# Substitutions in a minibinder against a bacterial phosphatidylethanolamine-binding protein

The binder covered a surface of bacterial phosphatidylethanolamine-binding protein built mostly from loops, where phenylalanine, methionine and proline side chains lay among charged residues.

Target sequence: MPKPLVLTSPRFKDGDLIPIAYTGEGEDISPPLQWTDMPAGTKSLALIVEDPDAPDPRNPQMTFSHWVVYNIPPSAQGLPEGATPDVLPEGARQGQNDFRRQNYGGPMPPVGMHRYYFRLFALDTVLPDLGRATRTQLREAMEGHIVGQAELIGLYTKVHHRGAESPGATPA

Starting binder, 75 residues: QIALSFEEMLEFFREILEEMKEVREEYEEDYERLKELLEEIEENDDDDDGDNRALVYAGYQVADRFQLKKERAAQ

Computed backbone of the complex, before any changes:
């Protein structure tokens, strides 16, 4: 059995709230990520950040994509905070998230406490340039090449929901 | 949030876009994000498409962030 890949952040633990800086209520930048125990034979890594609790965790209807990253070199042991194209590891590319952007888009859930899955995949290949690949297209390209995977779950609920209903009010 | 009809959702996003235009250049990025999402929603011409659900959800998040920024600026 391959060793499990391990994914962490120095800014929050698995199951903790995501700090506001990494959300739509703050600076909306990506959190720093770190990983260890990369399987032998890893040629690249990919990261997908997704929310399966959209639009409402009491009645989820879709998985919403917040970040798509692939072709991270095996020499990288993490991604920096605020990972823009000029600071990503050489060779790494970003696909299209569900905000229709090639970047990280932070949590901004309209209702409830959502789970944000940071999913890391170790691959036995380097993928071709997939352009503005969605998370689904990236998963299709990874099929048959995954030699390890890990996840880190952050939670988030909006601070400013207190005491008032916003436009689009909550049901009774 | 209340589930809006498709037409009510479109009008809501258009109203938010007009508000963004009225308040200083500092919301230009949010304006462009919502405008592009709305254009794509309208090109699909149908609220039954699975792609539209993600676009609408993205639009609400962008609108909500703008309303928060506006609320903070009014303090």
């Amino acid at each position: 059995m391959p060793k499990p890949l391990v994914l962490t952040s120095p800014r929050f633990k698995d199951g903790d709230l995501i700090p506001i800086a990494y959300t739509g209520e703050g600076e909306d930048i990506s959190p720093p990520l770190q990983w260890t125990d990369m399987p032998a034979g890893t040629k690249s890594l990919a990261l997908i950040v997704e929310d399966p609790d959209a639009p409402d965790p009491r009645n989820p209807q879709m998985t919403f994509s917040h970040w798509v990253v692939y072709n991270i070199p095996p020499s990288a042991q993490g991604l920096p905070e605020g990972a823009t194209p000029d600071v990503l590891p050489e060779g790494a590319r970003q696909g299209q998230n569900d905000f229709r952007r090639q970047n990280y888009g932070g949590p901004m859930p309209p209702v409830g406490m959502h789970r944000y899955y940071f999913r890391l995949f170790a691959l036995d290949t380097v993928l071709p340039d997939l352009g503005r690949a969605t998370r689904t297209q990236l998963r299709e390209a990874m099929e048959g090449h995954i030699v390890g995977q890990a996840e880190l779950i952050g939670l988030y609920t909006k601070v400013h929901h207190r005491g008032a209903e916003s436009p689009g009010a909550t049901p009774a | 949030q209340i589930a809006l009809s498709f037409e009510e959702m479109l009008e809501f996003f258009r109203e938010i876009l007009e508000e963004m235009k009225e308040v200083r250049e500092e919301y230009e990025e949010d304006y462009e994000r919502l405008k592009e999402l709305l254009e794509e929603i309208e090109e699909n011409d149908d609220d039954d498409d699975g792609d539209n659900r993600a676009l609408v959800y993205a639009g609400y998040q962008v609108a909500d962030r703008f309303q928060l920024k506006k609320e903070r600026a009014a303090q």

The binder's second helix made most of the contacts, meeting the target's nonpolar Pro55, Met62, Phe64, Phe99, Met108 and Pro110 and an acidic loop from Gly24 to Asp28. Its first helix formed salt bridges with target Arg100 and Arg101.

All structures and outcomes were computed, and none was tested by experiment. Each mutant was made from the running best binder and compared with it, and substitutions were carried forward only where stated.

## 1. Glutamate 36 to glycine and glutamine 67 to asparagine

Binder Glu36 formed a salt bridge with target Arg101, while Gln67 had no stable contact. The pair was expected to make little difference. Neither new residue engaged the target, but binder Glu29 took over the bridge to Arg101, which may have offset the loss.

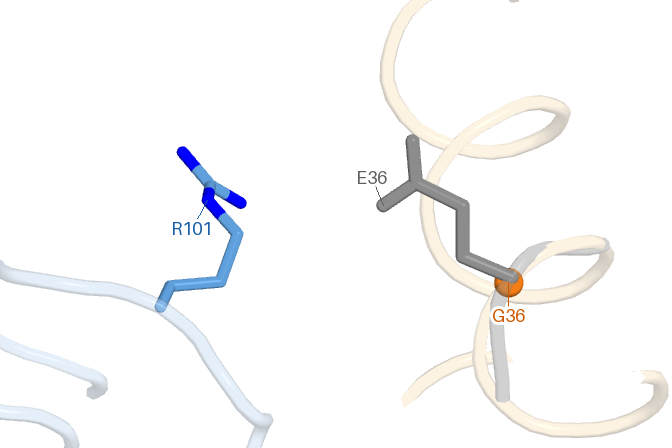
Glutamate 36 to glycine near target Arg101, with the old side chain gray, the new residue orange and the target blue. Throughout, dashed lines are the polar contacts of just the one model drawn; the discussion ignores those that don't recur across predictions.

## 2. Glutamine 1 to serine and tyrosine 57 to lysine

Binder Gln1 shared a backbone hydrogen bond with target Gly168, and Tyr57, on the second helix, lay against target Ala54, Pro55, Met62, Phe64 and Pro110. These substitutions were expected to hurt severely. The binder could not be placed reliably. A charge in place of a ring on that nonpolar patch was the likelier cause, although neither change was made alone.

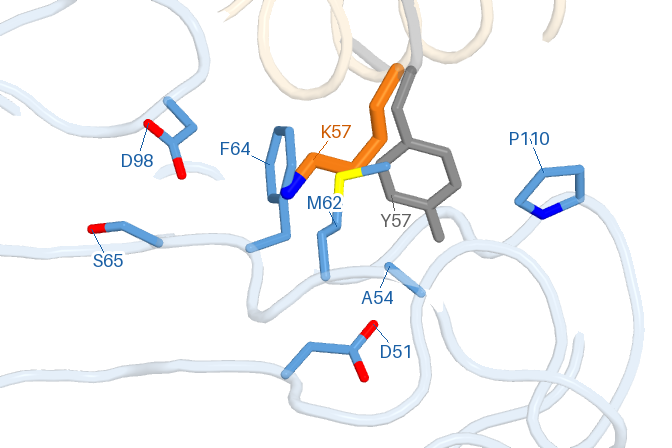
Tyrosine 57 to lysine, overlaid on the earlier pose, near target Ala54, Met62, Phe64 and Pro110.

## 3. Glutamine 1 to arginine and arginine 65 to lysine

The backbone of binder Gln1 bonded to target Gly168, while Arg65 rested against target Gly24 and Asp28. No appreciable change was expected. Arg1 grazed target Thr170, Lys65 formed a salt bridge with Asp28, and binder Val62 reached target Phe99. The retained positive charge probably suited the acidic loop.

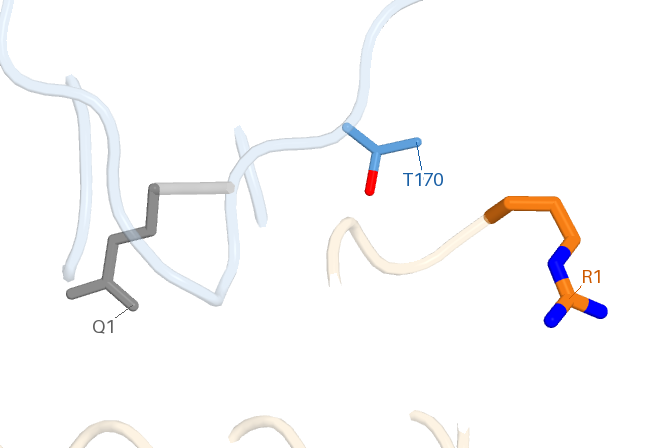
Glutamine 1 to arginine near target Thr170, with the old binder overlaid on the new pose.

## 4. Leucine 55 to isoleucine and leucine 68 to valine

On the binder's second helix, Leu55 touched target Arg100 and Leu68 touched target Glu25. Together the substitutions were expected to hurt. Ile55 only brushed Arg100, and Val68 met target Met108 and His160 instead of Glu25. Altered packing or the lower helix propensity of beta-branched residues could have been responsible.

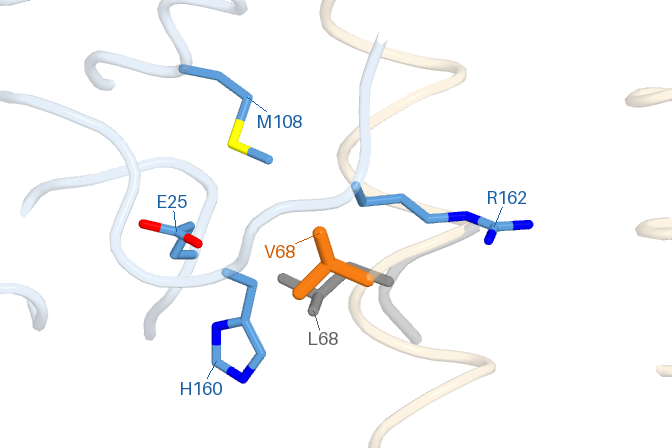
Leucine 68 to valine with target Glu25, Met108, His160 and Arg162.

## 5. Glutamate 40 to serine

Glu40, on the binder's first helix, formed a salt bridge with target Arg100. Serine was expected to help, and this mutant became the running best. Ser40 hydrogen-bonded to Arg100, while binder Val62 and Gln67 gained contacts with target Phe99 and Arg162, respectively. The shorter side chain may have let the helices settle more closely against the target.

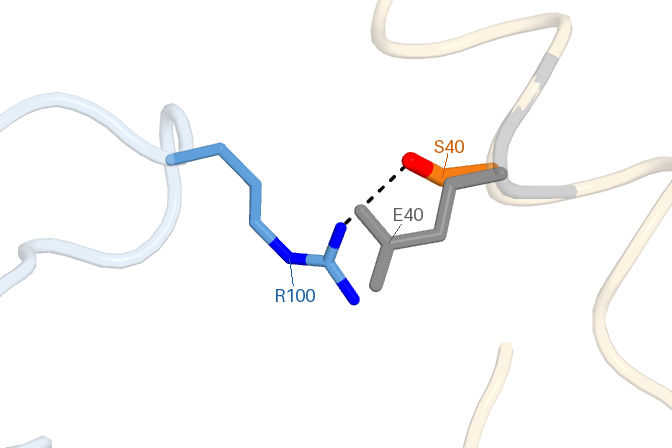
Glutamate 40 to serine beside target Arg100.

## 6. Glutamate 36 to aspartate and glutamate 71 to threonine

Binder Glu36 paired with target Arg101, while Glu71 hydrogen-bonded to target His160 and touched Arg162. The combination was expected neither to help nor to hurt. Asp36 kept its salt bridge, but Thr71 made no lasting contact, and binder Gln67 and Leu68 lost target Arg162 and His160. Binder Arg33 no longer sat near the like charge of Arg101, a possible compensation.

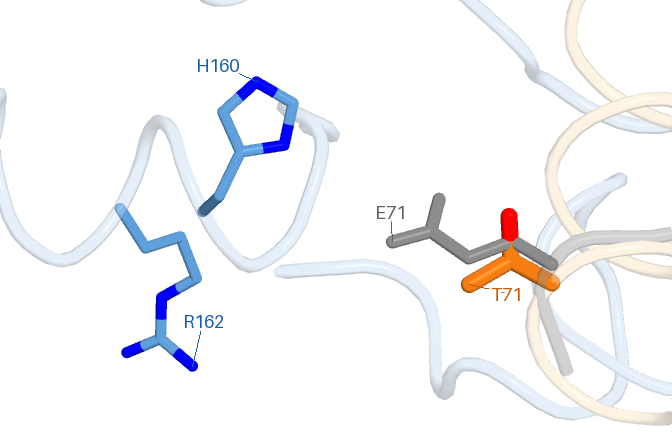
Glutamate 71 to threonine with target His160 and Arg162.

## 7. Alanine 3 to isoleucine

Ala3, in the binder's N-terminal loop, lightly touched target Thr170. The expected effect was negligible. Ile3 found no stable partner, so its added nonpolar surface apparently went unused.

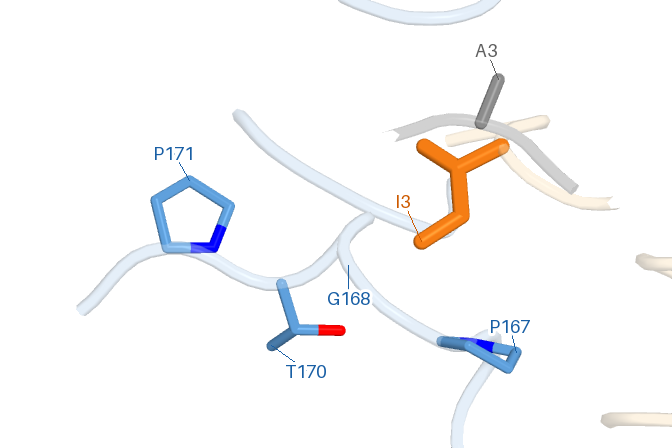
Alanine 3 to isoleucine near target Pro167, Gly168, Thr170 and Pro171.

## 8. Glutamate 71 to alanine

Late in the second helix, binder Glu71 contacted target His160 and Arg162. Shortening it was expected to be neutral. Both contacts disappeared, as did that of binder Gln67 with Arg162, suggesting that they contributed little.

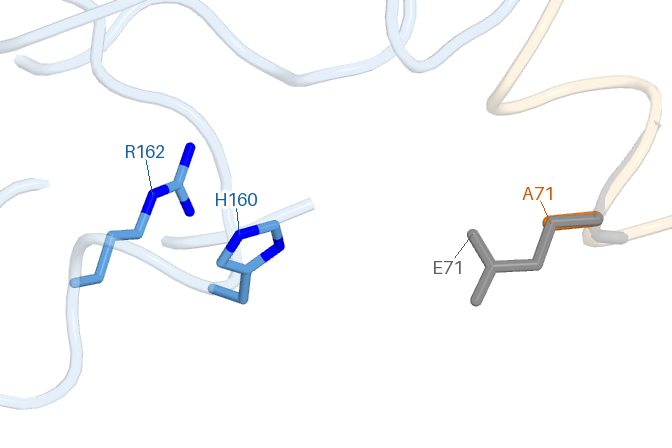
Glutamate 71 to alanine with target His160 and Arg162.

## 9. Tyrosine 57 to isoleucine

Binder Tyr57 covered the target patch around Pro55, Met62, Phe64 and Pro110. Isoleucine was expected to hurt greatly, and no dependable binding arrangement emerged. This single change suggested that hydrophobicity was insufficient and that the patch needed the reach or flat shape of the ring.

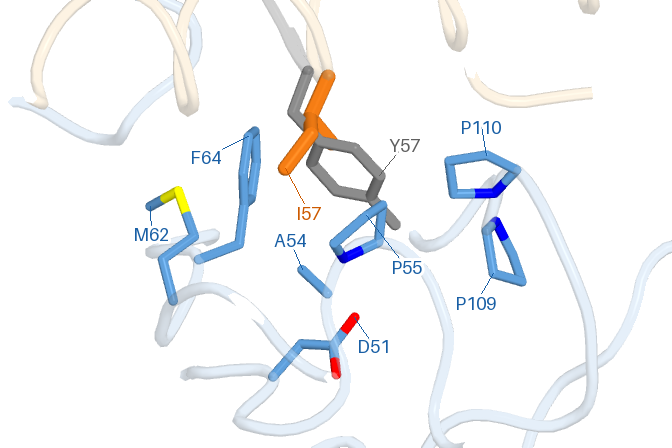
Tyrosine 57 to isoleucine among target Pro55, Met62, Phe64 and Pro110.

## 10. Isoleucine 2 to leucine and glutamate 29 to aspartate

Neither Ile2, in the binder's N-terminal loop, nor Glu29, on its first helix, consistently touched the target in the running best. The pair was expected to help, and both were carried forward. Leu2 lay against target Pro55 and Pro110, and Asp29 formed a salt bridge with target Arg101. Binder Arg33 also leaned on Arg101, and binder Arg65 paired with target Asp28. The gain could have come from added packing, charge pairing or both.

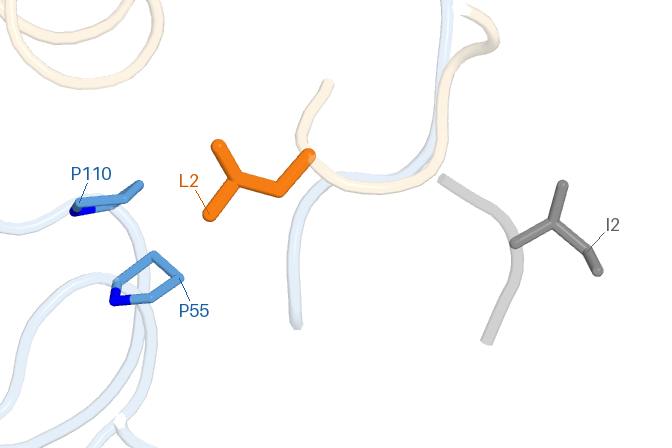
Isoleucine 2 to leucine near target Pro55 and Pro110, with the old binder overlaid on the new pose.

## 11. Phenylalanine 12 to leucine

Phe12, on the binder's first helix, had no persistent target contact. Its replacement was expected to hurt. Leu12 had none either, so the contacts did not explain the result.

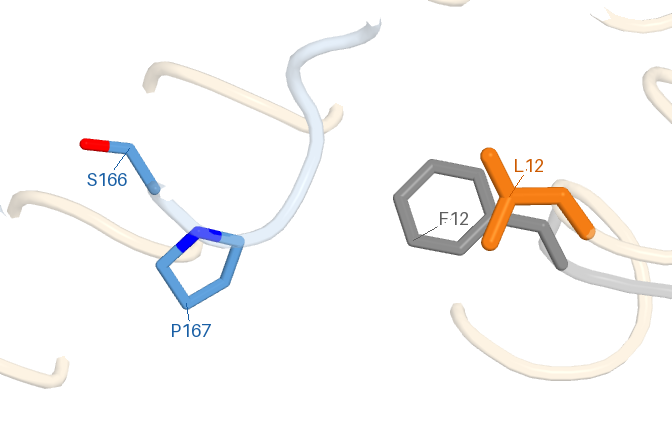
Phenylalanine 12 to leucine near target Ser166 and Pro167.

## 12. Arginine 65 to glutamate

Binder Arg65 hydrogen-bonded to the backbone of target Gly24 and formed a salt bridge with Asp28. Reversing the charge was expected to hurt badly. Glu65 touched target Gly24 and Met108 but lost both polar interactions, and its carboxylate lay close to Asp28, which probably repelled it.

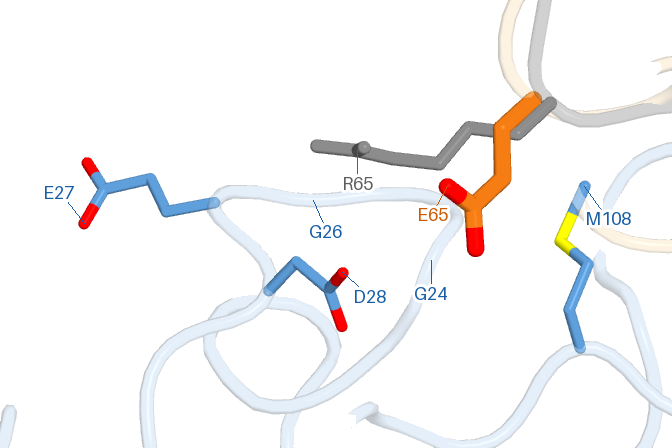
Arginine 65 to glutamate with target Gly24, Gly26, Glu27, Asp28 and Met108.

## 13. Leucine 37 to methionine and alanine 54 to isoleucine

Binder Leu37 rested on target Arg100, while Ala54 scarcely reached target Met62, Phe64 and Asp98. These substitutions were expected to help, and both entered the running best. Met37 spanned target Phe99 and Arg100, and Ile54 fitted against Phe64 and Asp98. Binder Phe6 gained contacts with target Pro55, Gln61 and Met62. Fuller packing probably outweighed the lost bridge between binder Glu36 and target Arg101, though neither substitution could be credited alone.

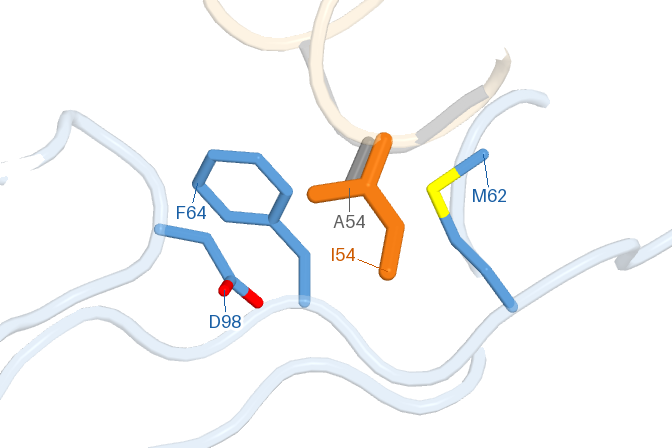
Alanine 54 to isoleucine with target Met62, Phe64 and Asp98.

## 14. Arginine 65 to lysine

Binder Arg65 now hydrogen-bonded to the backbones of target Gly24 and Gly26 and paired with Asp28. Lysine was expected to leave binding much the same. It lost the hydrogen bonds but kept the packing and salt bridge, suggesting that charge mattered more than the guanidinium group itself.

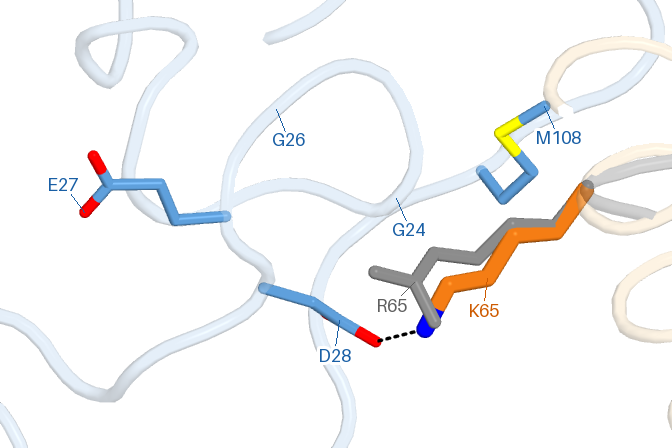
Arginine 65 to lysine with target Gly24, Gly26 and Asp28.

## 15. Phenylalanine 6 to glutamate and leucine 68 to glycine

Binder Phe6 lay on target Pro55, Gln61 and Met62, and Leu68 on target Glu25 and His160. Changing both was expected to hurt. Neither new residue held a contact and the binder shifted, parting its Met9 from target Pro55 and its Phe12 from target Arg162. Lost nonpolar packing was a plausible cause, and glycine may also have loosened the helix.

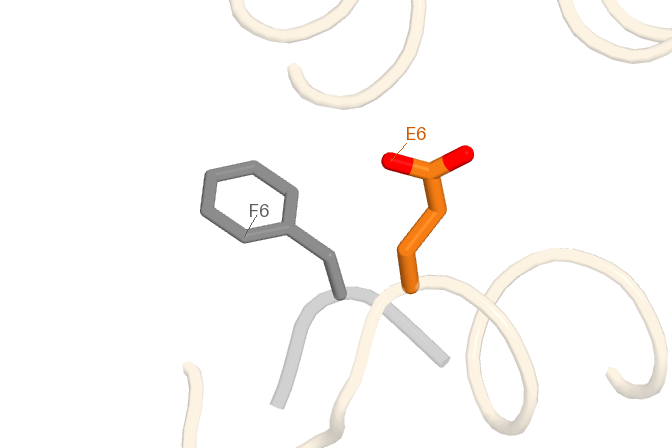
Phenylalanine 6 to glutamate, with the old binder overlaid on the new pose and no target residue near enough to draw.

## 16. Phenylalanine 12 to serine and isoleucine 54 to threonine

In this running best, binder Phe12 touched target Arg162, and Ile54 touched target Phe64 and Asp98. The two substitutions were expected to hurt. Ser12 lost its contact, whereas Thr54 kept both neighbours. The loss of Phe12, as in mutant 11, or a more polar group beside Phe64 may have been the cause.

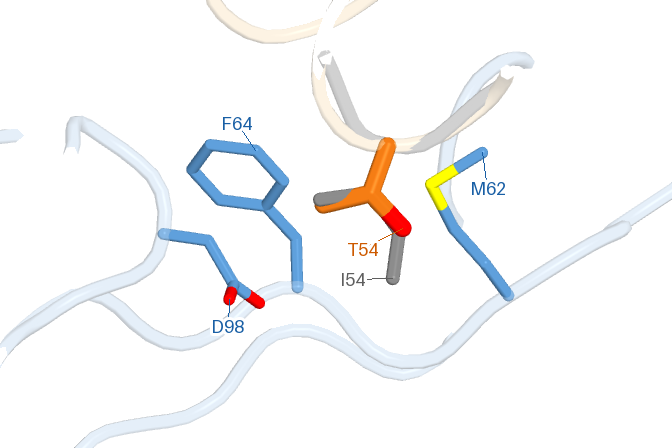
Isoleucine 54 to threonine with target Met62, Phe64 and Asp98.

## 17. Tyrosine 60 to glutamate and valine 62 to glutamine

Midway along the second helix, binder Tyr60 met target Pro110 and Val62 met target Phe99. This pair was expected to hurt severely, and the binder's position became uncertain. Both changes put polar groups where nonpolar target residues had been covered, so either could have contributed.

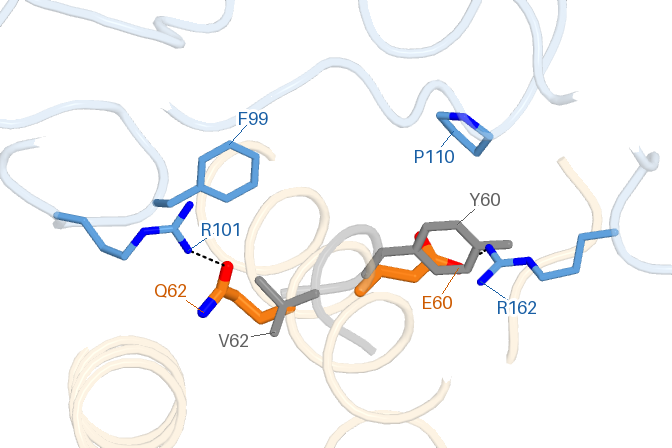
Tyrosine 60 to glutamate and valine 62 to glutamine with target Phe99, Arg101, Pro110 and Arg162.

## 18. Tyrosine 57 to glutamate and tyrosine 60 to asparagine

Both binder tyrosines touched target Pro110, and Tyr57 also covered target Ala54, Pro55, Met62 and Phe64. Replacing them was expected to hurt greatly. Glu57 kept most of those neighbours, but Asn60 only skimmed Pro110, and binder Phe6 lost its contacts. Burying a charge and losing aromatic packing probably cost far more than the restored bridge from binder Glu36 to target Arg101 repaid.

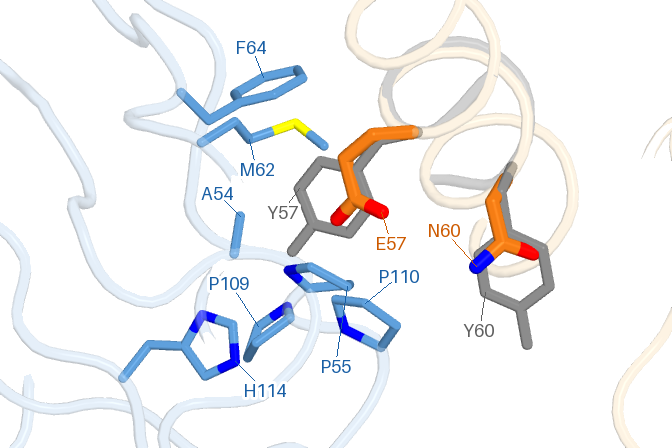
Tyrosine 57 to glutamate and tyrosine 60 to asparagine with target Pro55, Met62, Phe64 and Pro110.

## The final design and what the target favored

Mutant 13 was the overall best, with a predicted interface that was confident and far better than the starting one. It carried Leu2, Asp29, Met37, Ser40 and Ile54, although of these only Met37 and Ile54 held steady target contacts in the final model.

Final sequence: QLALSFEEMLEFFREILEEMKEVREEYEDDYERLKEMLESIEENDDDDDGDNRILVYAGYQVADRFQLKKERAAQ

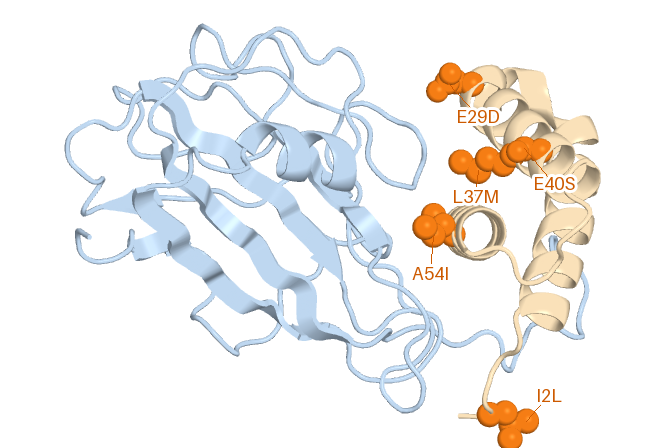
The final complex, with the target pale blue, the binder pale orange and side chains that differ from the start as orange spheres.

The predictions favored an interface carried by the binder's second helix. The clearest preferences were tyrosine at position 57, against the target's Pro55, Met62, Phe64 and Pro110, and arginine or lysine at 65, beside target Asp28. Paired substitutions gave less direct support for binder Phe6, Met37, Ile54, Tyr60 and Val62 on the target's nonpolar residues, and for leucines at 55 and 68. Serine was preferred to glutamate at binder position 40 and phenylalanine to leucine at 12, while positions 3, 36 and 71 tolerated the changes tried. The predictions disfavored a negative charge at 65, loss of the ring at 57, and charged or polar replacements for the side chains covering the target's phenylalanines and prolines.